# Reading a nanobody interface, side chain by side chain

The target is a DUF6415 family natural product biosynthesis protein from Actinomycetes.

Target sequence: MRASTRLVLAEEEPEKLFEGAELEKLQETFREHLEALIPAVRDRAYVLPQRSADRTRALAGVAEAKNRLRLGNGDTDRVRGAVAVRLAWSVKNLCGHYERLAPR

Starting nanobody, numbered sequentially along its chain: QVQLVESGGGLVQAGGSLRLSCAASGSVSDIFGMGWYRQAPGKQREVVATSYLGITIFYADSVKGRFTISRDNDKNTVDLQMNNLKPEDTADYYCRAALILSEDTARQYWGQGTQVTVSS

Folding the sequences together gives this model.
């Protein structure tokens, strides 16, 4: 019998997500976004009660992003790609917190 | 989980214009970025233009000033306006969606491609 489902399968190599030609620029841009997002998310988190789960999760994301800003970009395309994915994750995560914590 | 459908390719004379469109469906809330790539016969696939979070935009040097990427997050589409086309722009053009699922996990999805032929 015939299975004719055509699928575009996800690739399992995160270090290849960003093309080499754009890698250095993307890393710099993501770092710039994190530098802006860190204080913005922190300020919104501090408005919440100290026992708030949303506050705790947002501040954990801020701490993670600060640690990632201390990382170097890497010496090979493979390492640079992996670093770019981690930076992108922190950008996505902090954007999510920023939006979630928006004033009513 | 994400499906991509391209449209807008075709045959055009040098100096002409085309607009490519790509629509994403499925688990679209996880899309971190979308972009256009191309592959000419006998060459490796190359990035043409990308948009991440709608804020970060990248263009290959060969297309700067001629191509414009635009993204509509409400419709989950990404378009590529291609002006002043040259024969060297002839290629299969592919839409790509990039998903960041964790600090160590990423997915990408590709469309089936649309052919652009620029005659001299």

All structures and outcomes here are computed predictions, and none has been confirmed by experiment.

## Trial 1

Problem: What do Phe58Tyr in the binder's CDR2 and Asp104Asn in its CDR3 do?

Solution: The modelled interaction is essentially unchanged, so the starting design remains the running best. Tyr58 still rests on target Glu22 but leaves Ala21. Neutral Asn104 replaces a salt bridge to target Arg86 with a hydrogen bond, suggesting that this charge is dispensable.

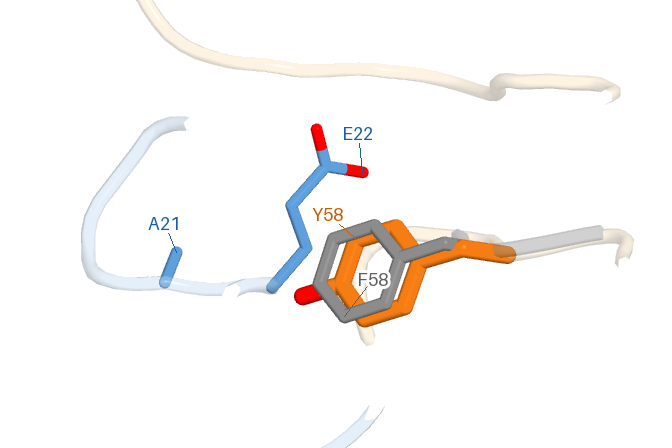
Phe58Tyr beside target Ala21 and Glu22, with the old side chain gray, the new one orange and target residues blue. Here and below, any dashes link polar atoms that lie close in one sampled model; the discussion ignores those that don't recur across predictions.

## Trial 2

Problem: How does CDR3 respond to Ala106Gly and Arg107Lys?

Solution: The result is a large predicted loss. Ala106 lay against target Pro14 and Leu17, while Arg107 touched Ala10 and formed a salt bridge with Glu12. Both replacements only graze Leu17, and the binder shifts. Lysine keeps the positive charge, but here that does not preserve the bridge.

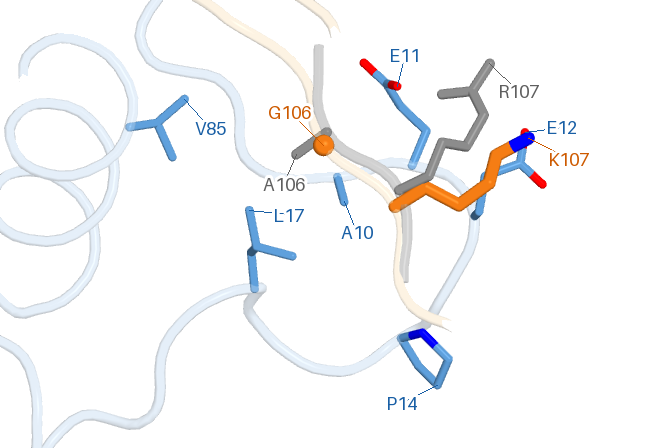
Ala106Gly and Arg107Lys with target Ala10, Glu12, Pro14 and Leu17.

## Trial 3

Problem: What follows from Asp30Gly in CDR1 and Ile100Thr in CDR3?

Solution: The modelled interaction gets much weaker, and the binder cannot be placed reliably. Asp30 only brushed target Lys92, whereas Ile100 nestled among Leu17, Phe18, Ala88 and Trp89. A smaller, polar threonine probably suits that hydrophobic patch poorly, though the glycine may contribute too.

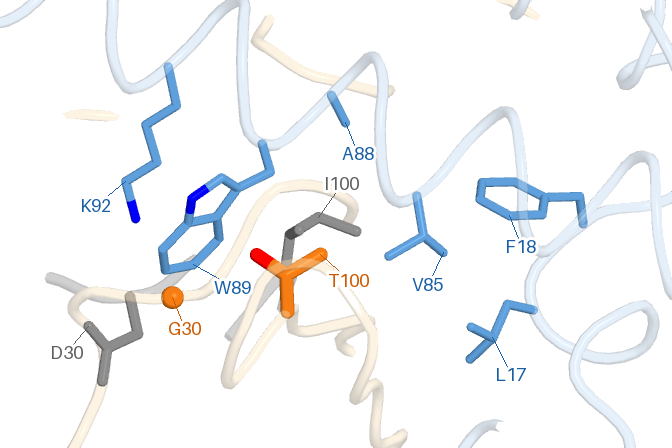
Asp30Gly and Ile100Thr with target Leu17, Phe18, Ala88, Trp89 and Lys92.

## Trial 4

Problem: How does Asp104Asn fare alongside Tyr109His in CDR3?

Solution: This pair brings a predicted loss. Asn104 again hydrogen bonds to target Arg86 in place of the salt bridge. Its tolerance in trial 1 casts suspicion on His109, but neither residue at 109 touches the target consistently, so the contacts offer no explanation.

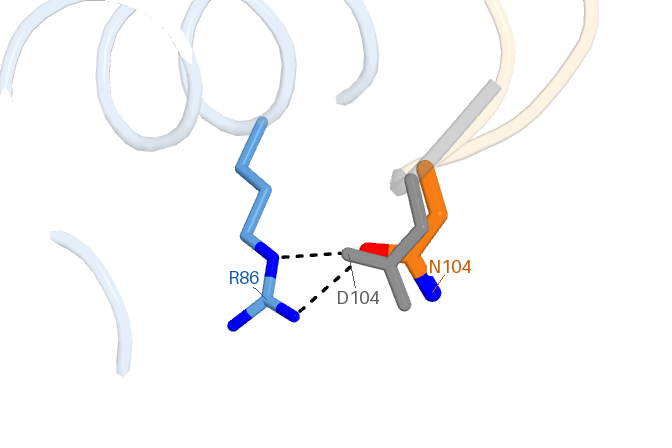
Asp104Asn beside target Arg86.

## Trial 5

Problem: What happens with Phe58Asn in CDR2 and Ser102Met in CDR3?

Solution: The modelled interaction weakens. Asn58 gives up the ring's packing on target Ala21 and Glu22 and just reaches Leu26. Met102 gains a backbone hydrogen bond to target Trp89, but the binder moves and its Thr50 loses a hydrogen bond to target Glu22. The ring may help seat CDR2.

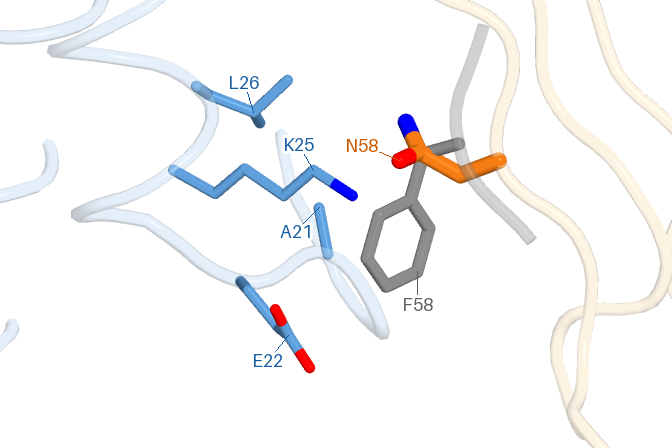
Phe58Asn with target Ala21, Glu22, Lys25 and Leu26.

## Trial 6

Problem: What is the effect of Thr50His in CDR2 and Arg96Asn in CDR3?

Solution: A large predicted loss follows. Thr50 hydrogen bonded to target Glu22, and Arg96 to the backbone of target Leu17. Neither replacement holds a contact, and the binder settles differently. Histidine may be too bulky for its site, and asparagine too short for arginine's reach.

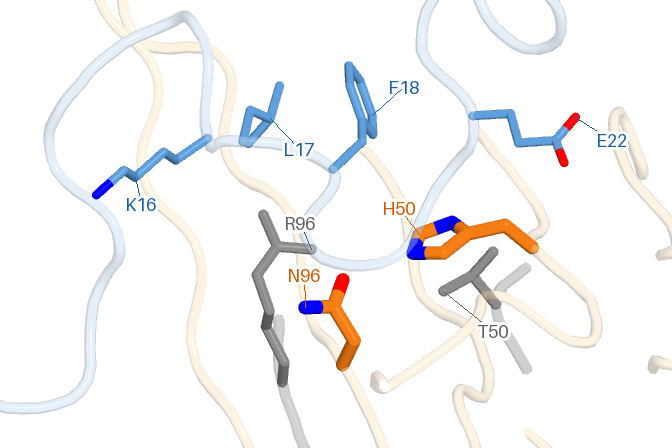
Thr50His and Arg96Asn with target Leu17, Phe18 and Glu22.

## Trial 7

Problem: Where do Ile55Leu in CDR2 and Leu101Arg in CDR3 lead?

Solution: They lead to a weaker modelled interaction. Ile55 packed against target His33, which leucine only skims, and position 101 stays marginal to target Trp89. Binder Thr50 and Phe58 also lose target Glu22, which framework residues Tyr37 and Val47 now touch. That rearrangement may explain the cost.

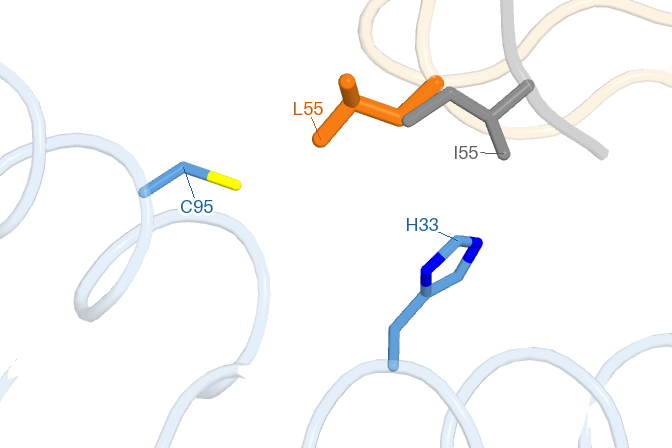
Ile55Leu with target His33 and Cys95.

## Trial 8

Problem: What comes of Tyr52Arg in CDR2 and Arg107Gly in CDR3?

Solution: The predicted loss is large, with no dependable placement of the binder. Tyr52 covered target Phe18 and Leu26 while hydrogen bonding to Glu22. Arginine could complement that acid but lacks the aromatic ring. Glycine, meanwhile, cannot bridge to target Glu12, so either substitution could be responsible.

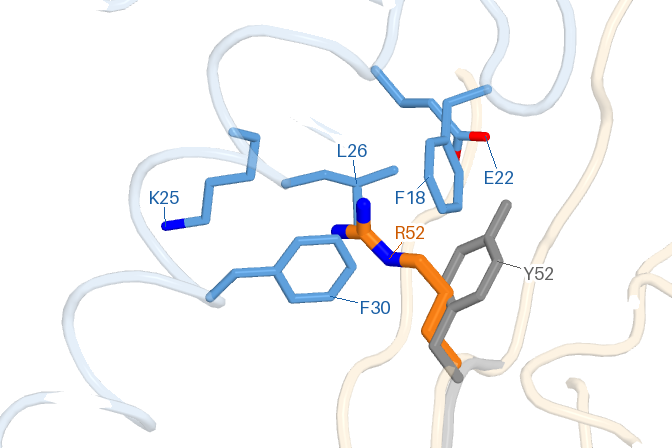
Tyr52Arg, laid onto the running best's pose, with target Phe18, Glu22 and Leu26.

## Trial 9

Problem: How do Asp30Asn in CDR1 and Ala106Ser in CDR3 compare with the running best?

Solution: They give a predicted loss. Position 30 remains at the edge of target Lys92. Ser106 keeps alanine's contact with target Leu17 but loses Pro14, and its hydroxyl may be a poor match for these nonpolar neighbors.

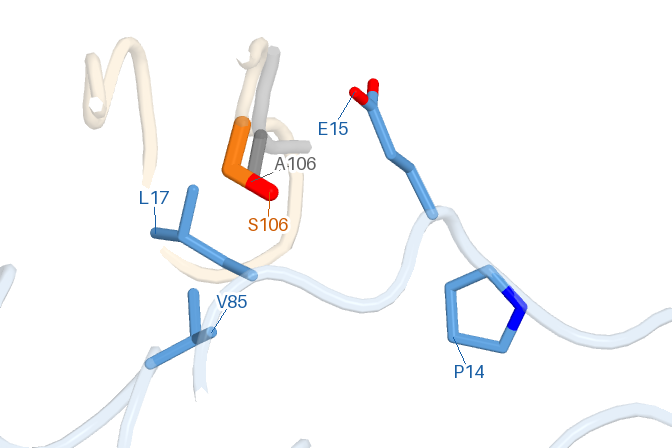
Ala106Ser with target Pro14, Leu17 and Val85.

## Trial 10

Problem: What do Thr50Ile and Thr56Gly do in CDR2?

Solution: They make the modelled interaction far weaker. Ile50 has no hydroxyl to offer target Glu22. Gly56 loses threonine's packing on target Thr29 and its hydrogen bond to His33. Binder Ile55 picks up a backbone hydrogen bond to that histidine, apparently too little to compensate.

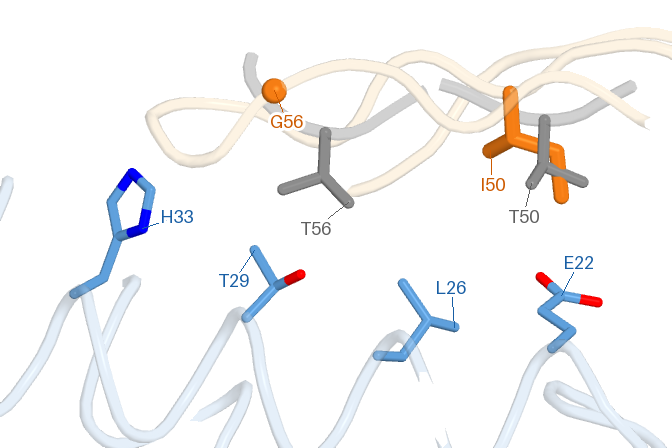
Thr50Ile and Thr56Gly with target Glu22, Thr29 and His33.

## Trial 11

Problem: What happens when Glu103Pro accompanies Asp104Asn in CDR3?

Solution: The pair yields a predicted gain and becomes the running best. Glu103 formed a salt bridge with target Arg68 but sat near the like-charged Glu64. Pro103 keeps the packing on target Arg68 and Trp89 without that repulsion, and may stiffen the loop. Asn104 hydrogen bonds to target Arg86. Its earlier pairings brought no gain, so proline is the likelier cause, though it is not tested alone.

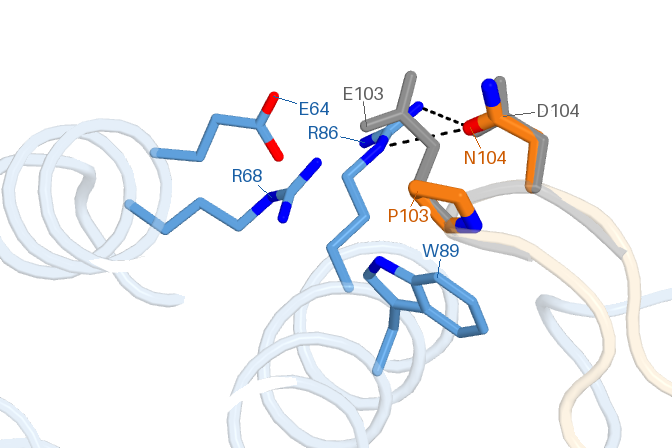
Glu103Pro and Asp104Asn with target Glu64, Arg68, Arg86 and Trp89.

## Trial 12

Problem: How does CDR3, now carrying Pro103 and Asn104, take Ile100Pro and Asn104Trp?

Solution: The modelled interaction weakens sharply, and no trustworthy pose emerges. Besides its hydrophobic packing, Ile100 made a backbone hydrogen bond to target Lys92, and proline may distort that backbone. Tryptophan puts a bulky ring where asparagine bonded to target Arg86. Either could upset the loop.

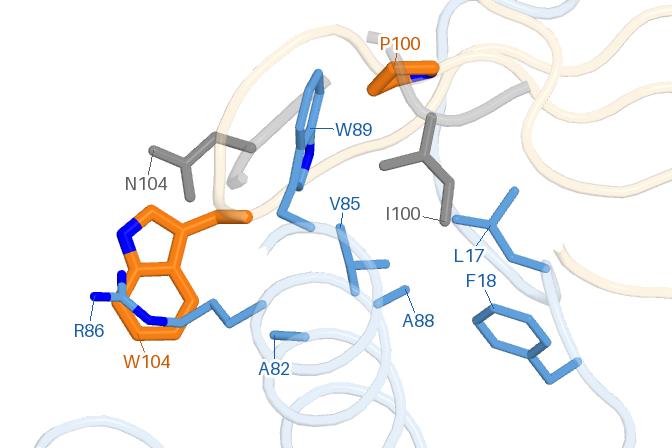
Ile100Pro and Asn104Trp with target Leu17, Phe18, Arg86, Ala88 and Trp89.

## Trial 13

Problem: What changes with Thr56Val and Phe58Tyr in CDR2?

Solution: The predicted strength holds about level, and the running best stays. Val56 loses the hydrogen bond to target His33 but packs against it, Thr29 and Phe30. Tyr58 keeps target Glu22 and Lys25 and bonds to the Ala21 backbone. At 56, packing seems able to replace a hydrogen bond.

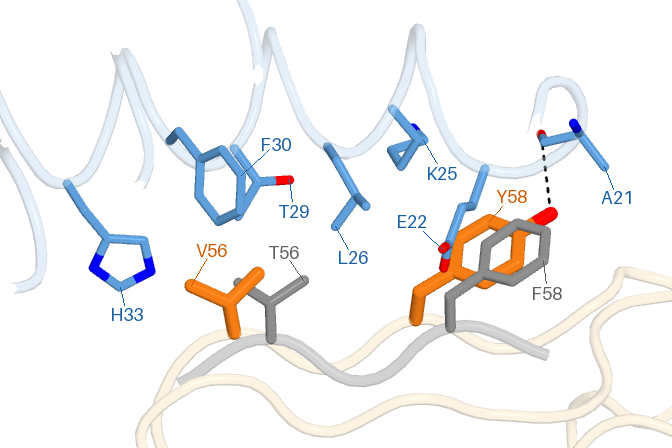
Thr56Val and Phe58Tyr with target Ala21, Glu22, Lys25, Thr29, Phe30 and His33.

## Trial 14

Problem: How does Thr50Ile in CDR2 fare with Ser102Arg in CDR3?

Solution: It is a large predicted loss. Arg102, like serine, only grazes target Trp89. Ile50 forfeits the hydrogen bond to target Glu22, and binder Tyr52 loses its own. Every replacement of Thr50 has accompanied a steep drop, suggesting that its small, hydroxyl-bearing side chain matters.

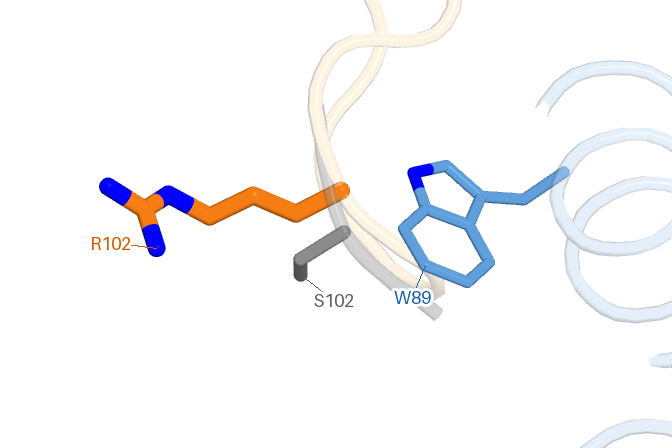
Ser102Arg beside target Trp89.

## Trial 15

Problem: What results from Ile55Leu with Phe58Tyr in CDR2?

Solution: There is no appreciable predicted change, and neither is kept. Leu55 again loosens the contact with target His33, while Tyr58 covers Ala21, Glu22 and Lys25 as phenylalanine does. This hints that Arg101 was the costlier substitution in trial 7, although the background differs.

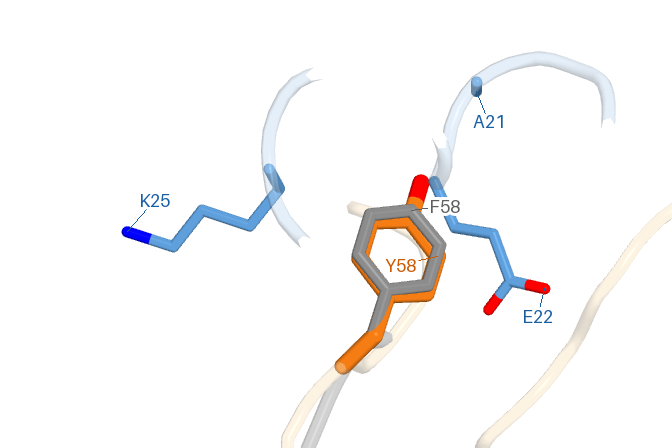
Phe58Tyr with target Ala21, Glu22 and Lys25.

## Trial 16

Problem: What do Phe32Leu in CDR1 and Thr56Asp in CDR2 bring?

Solution: The modelled interaction gets much weaker. Phe32 spanned target Phe18, Phe30, Ala88 and Lys92, whereas leucine reaches only Phe18. Asp56 preserves threonine's contacts with target Thr29 and His33. The missing ring is therefore the likelier cause, though the new charge could also hurt.

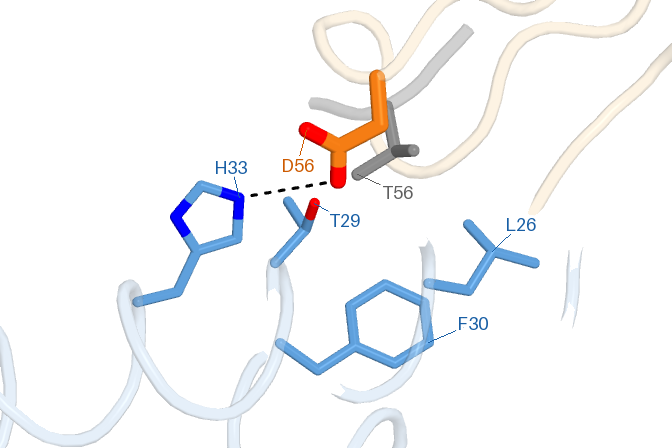
Thr56Asp with target Leu26, Thr29, Phe30 and His33.

## Trial 17

Problem: What is the effect of Ile100Phe and Ser102Asn in CDR3?

Solution: The modelled interaction gets stronger, making this the running best. Phe100 leaves target Leu17 and Phe18 to lie across Val85, Ala88, Trp89 and Lys92, while Asn102 stays peripheral to Trp89.

The binder shifts: its Asp30 forms a salt bridge with target Lys92, and its Leu53 meets target Phe30 and Ala88. In exchange, binder Phe32 loses target Phe30 and Lys92, and binder Thr56 loses its bond to target His33. The larger ring plausibly drives this repacking, but the two substitutions are not separated.

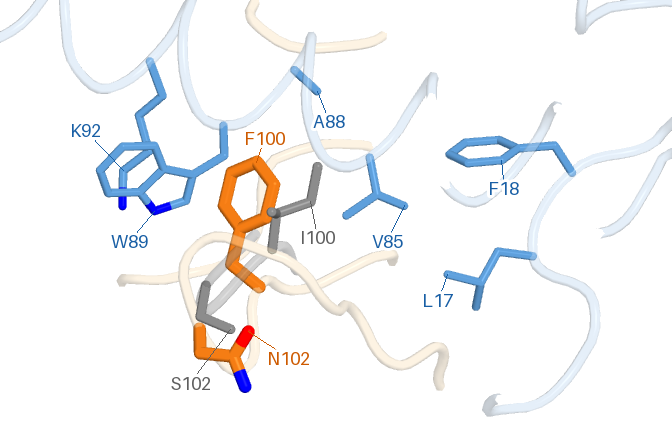
Ile100Phe and Ser102Asn with target Leu17, Phe18, Val85, Ala88, Trp89 and Lys92.

## Trial 18

Problem: With Phe100 and Asn102 in place, what do Asp30Asn in CDR1 and Phe58Tyr in CDR2 do?

Solution: The modelled interaction stays about the same, so neither is carried forward. Asn30 loses the salt bridge to target Lys92, Tyr58 keeps Ala21 and Glu22, and binder Tyr52 gains packing on target Glu22. The bridge seems either minor or offset by that packing.

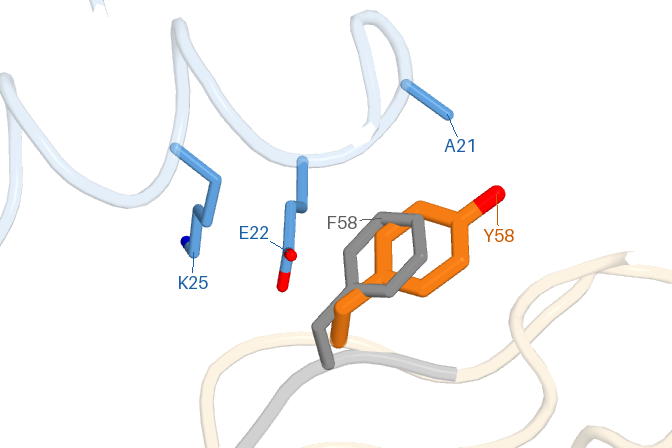
Phe58Tyr with target Ala21, Glu22 and Lys25.

## What this target wants from a binder

The overall best design comes from trial 17 and carries Ile100Phe, Ser102Asn, Glu103Pro and Asp104Asn. It shows a large predicted gain over the start, with a confidently modelled interface.

Final nanobody: QVQLVESGGGLVQAGGSLRLSCAASGSVSDIFGMGWYRQAPGKQREVVATSYLGITIFYADSVKGRFTISRDNDKNTVDLQMNNLKPEDTADYYCRAALFLNPNTARQYWGQGTQVTVSS

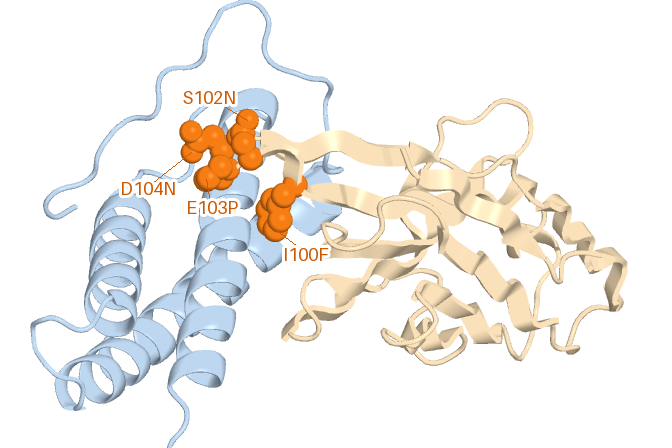
The final complex, with the target pale blue, the binder pale orange and side chains that differ from the start as orange spheres.

Because the substitutions come in pairs, preferences at single positions are inferences. The predictions favor large hydrophobic side chains against the target's helices. Binder Phe100 covers target Val85, Ala88, Trp89 and Lys92, while binder Phe32, Tyr52 and Leu53 share target Phe18, Leu26, Phe30, Ala88 and Val91. At binder position 58, phenylalanine and tyrosine appear equally suitable.

They also favor well-placed hydrogen bond donors: binder Thr50 for target Glu22, supported by framework Tyr37, and binder Arg96 for the backbone of target Leu17. Near target Glu64, Arg68 and Arg86, the neutral binder pair Pro103 and Asn104 is preferred to two acids, even at the price of salt bridges.

The predictions argue against threonine or proline at binder position 100, losing the rings at 32, 52 or 58, and bulkier residues at 50. Replacing binder Ala106 or Arg107 also accompanies losses, though only tested in the starting design.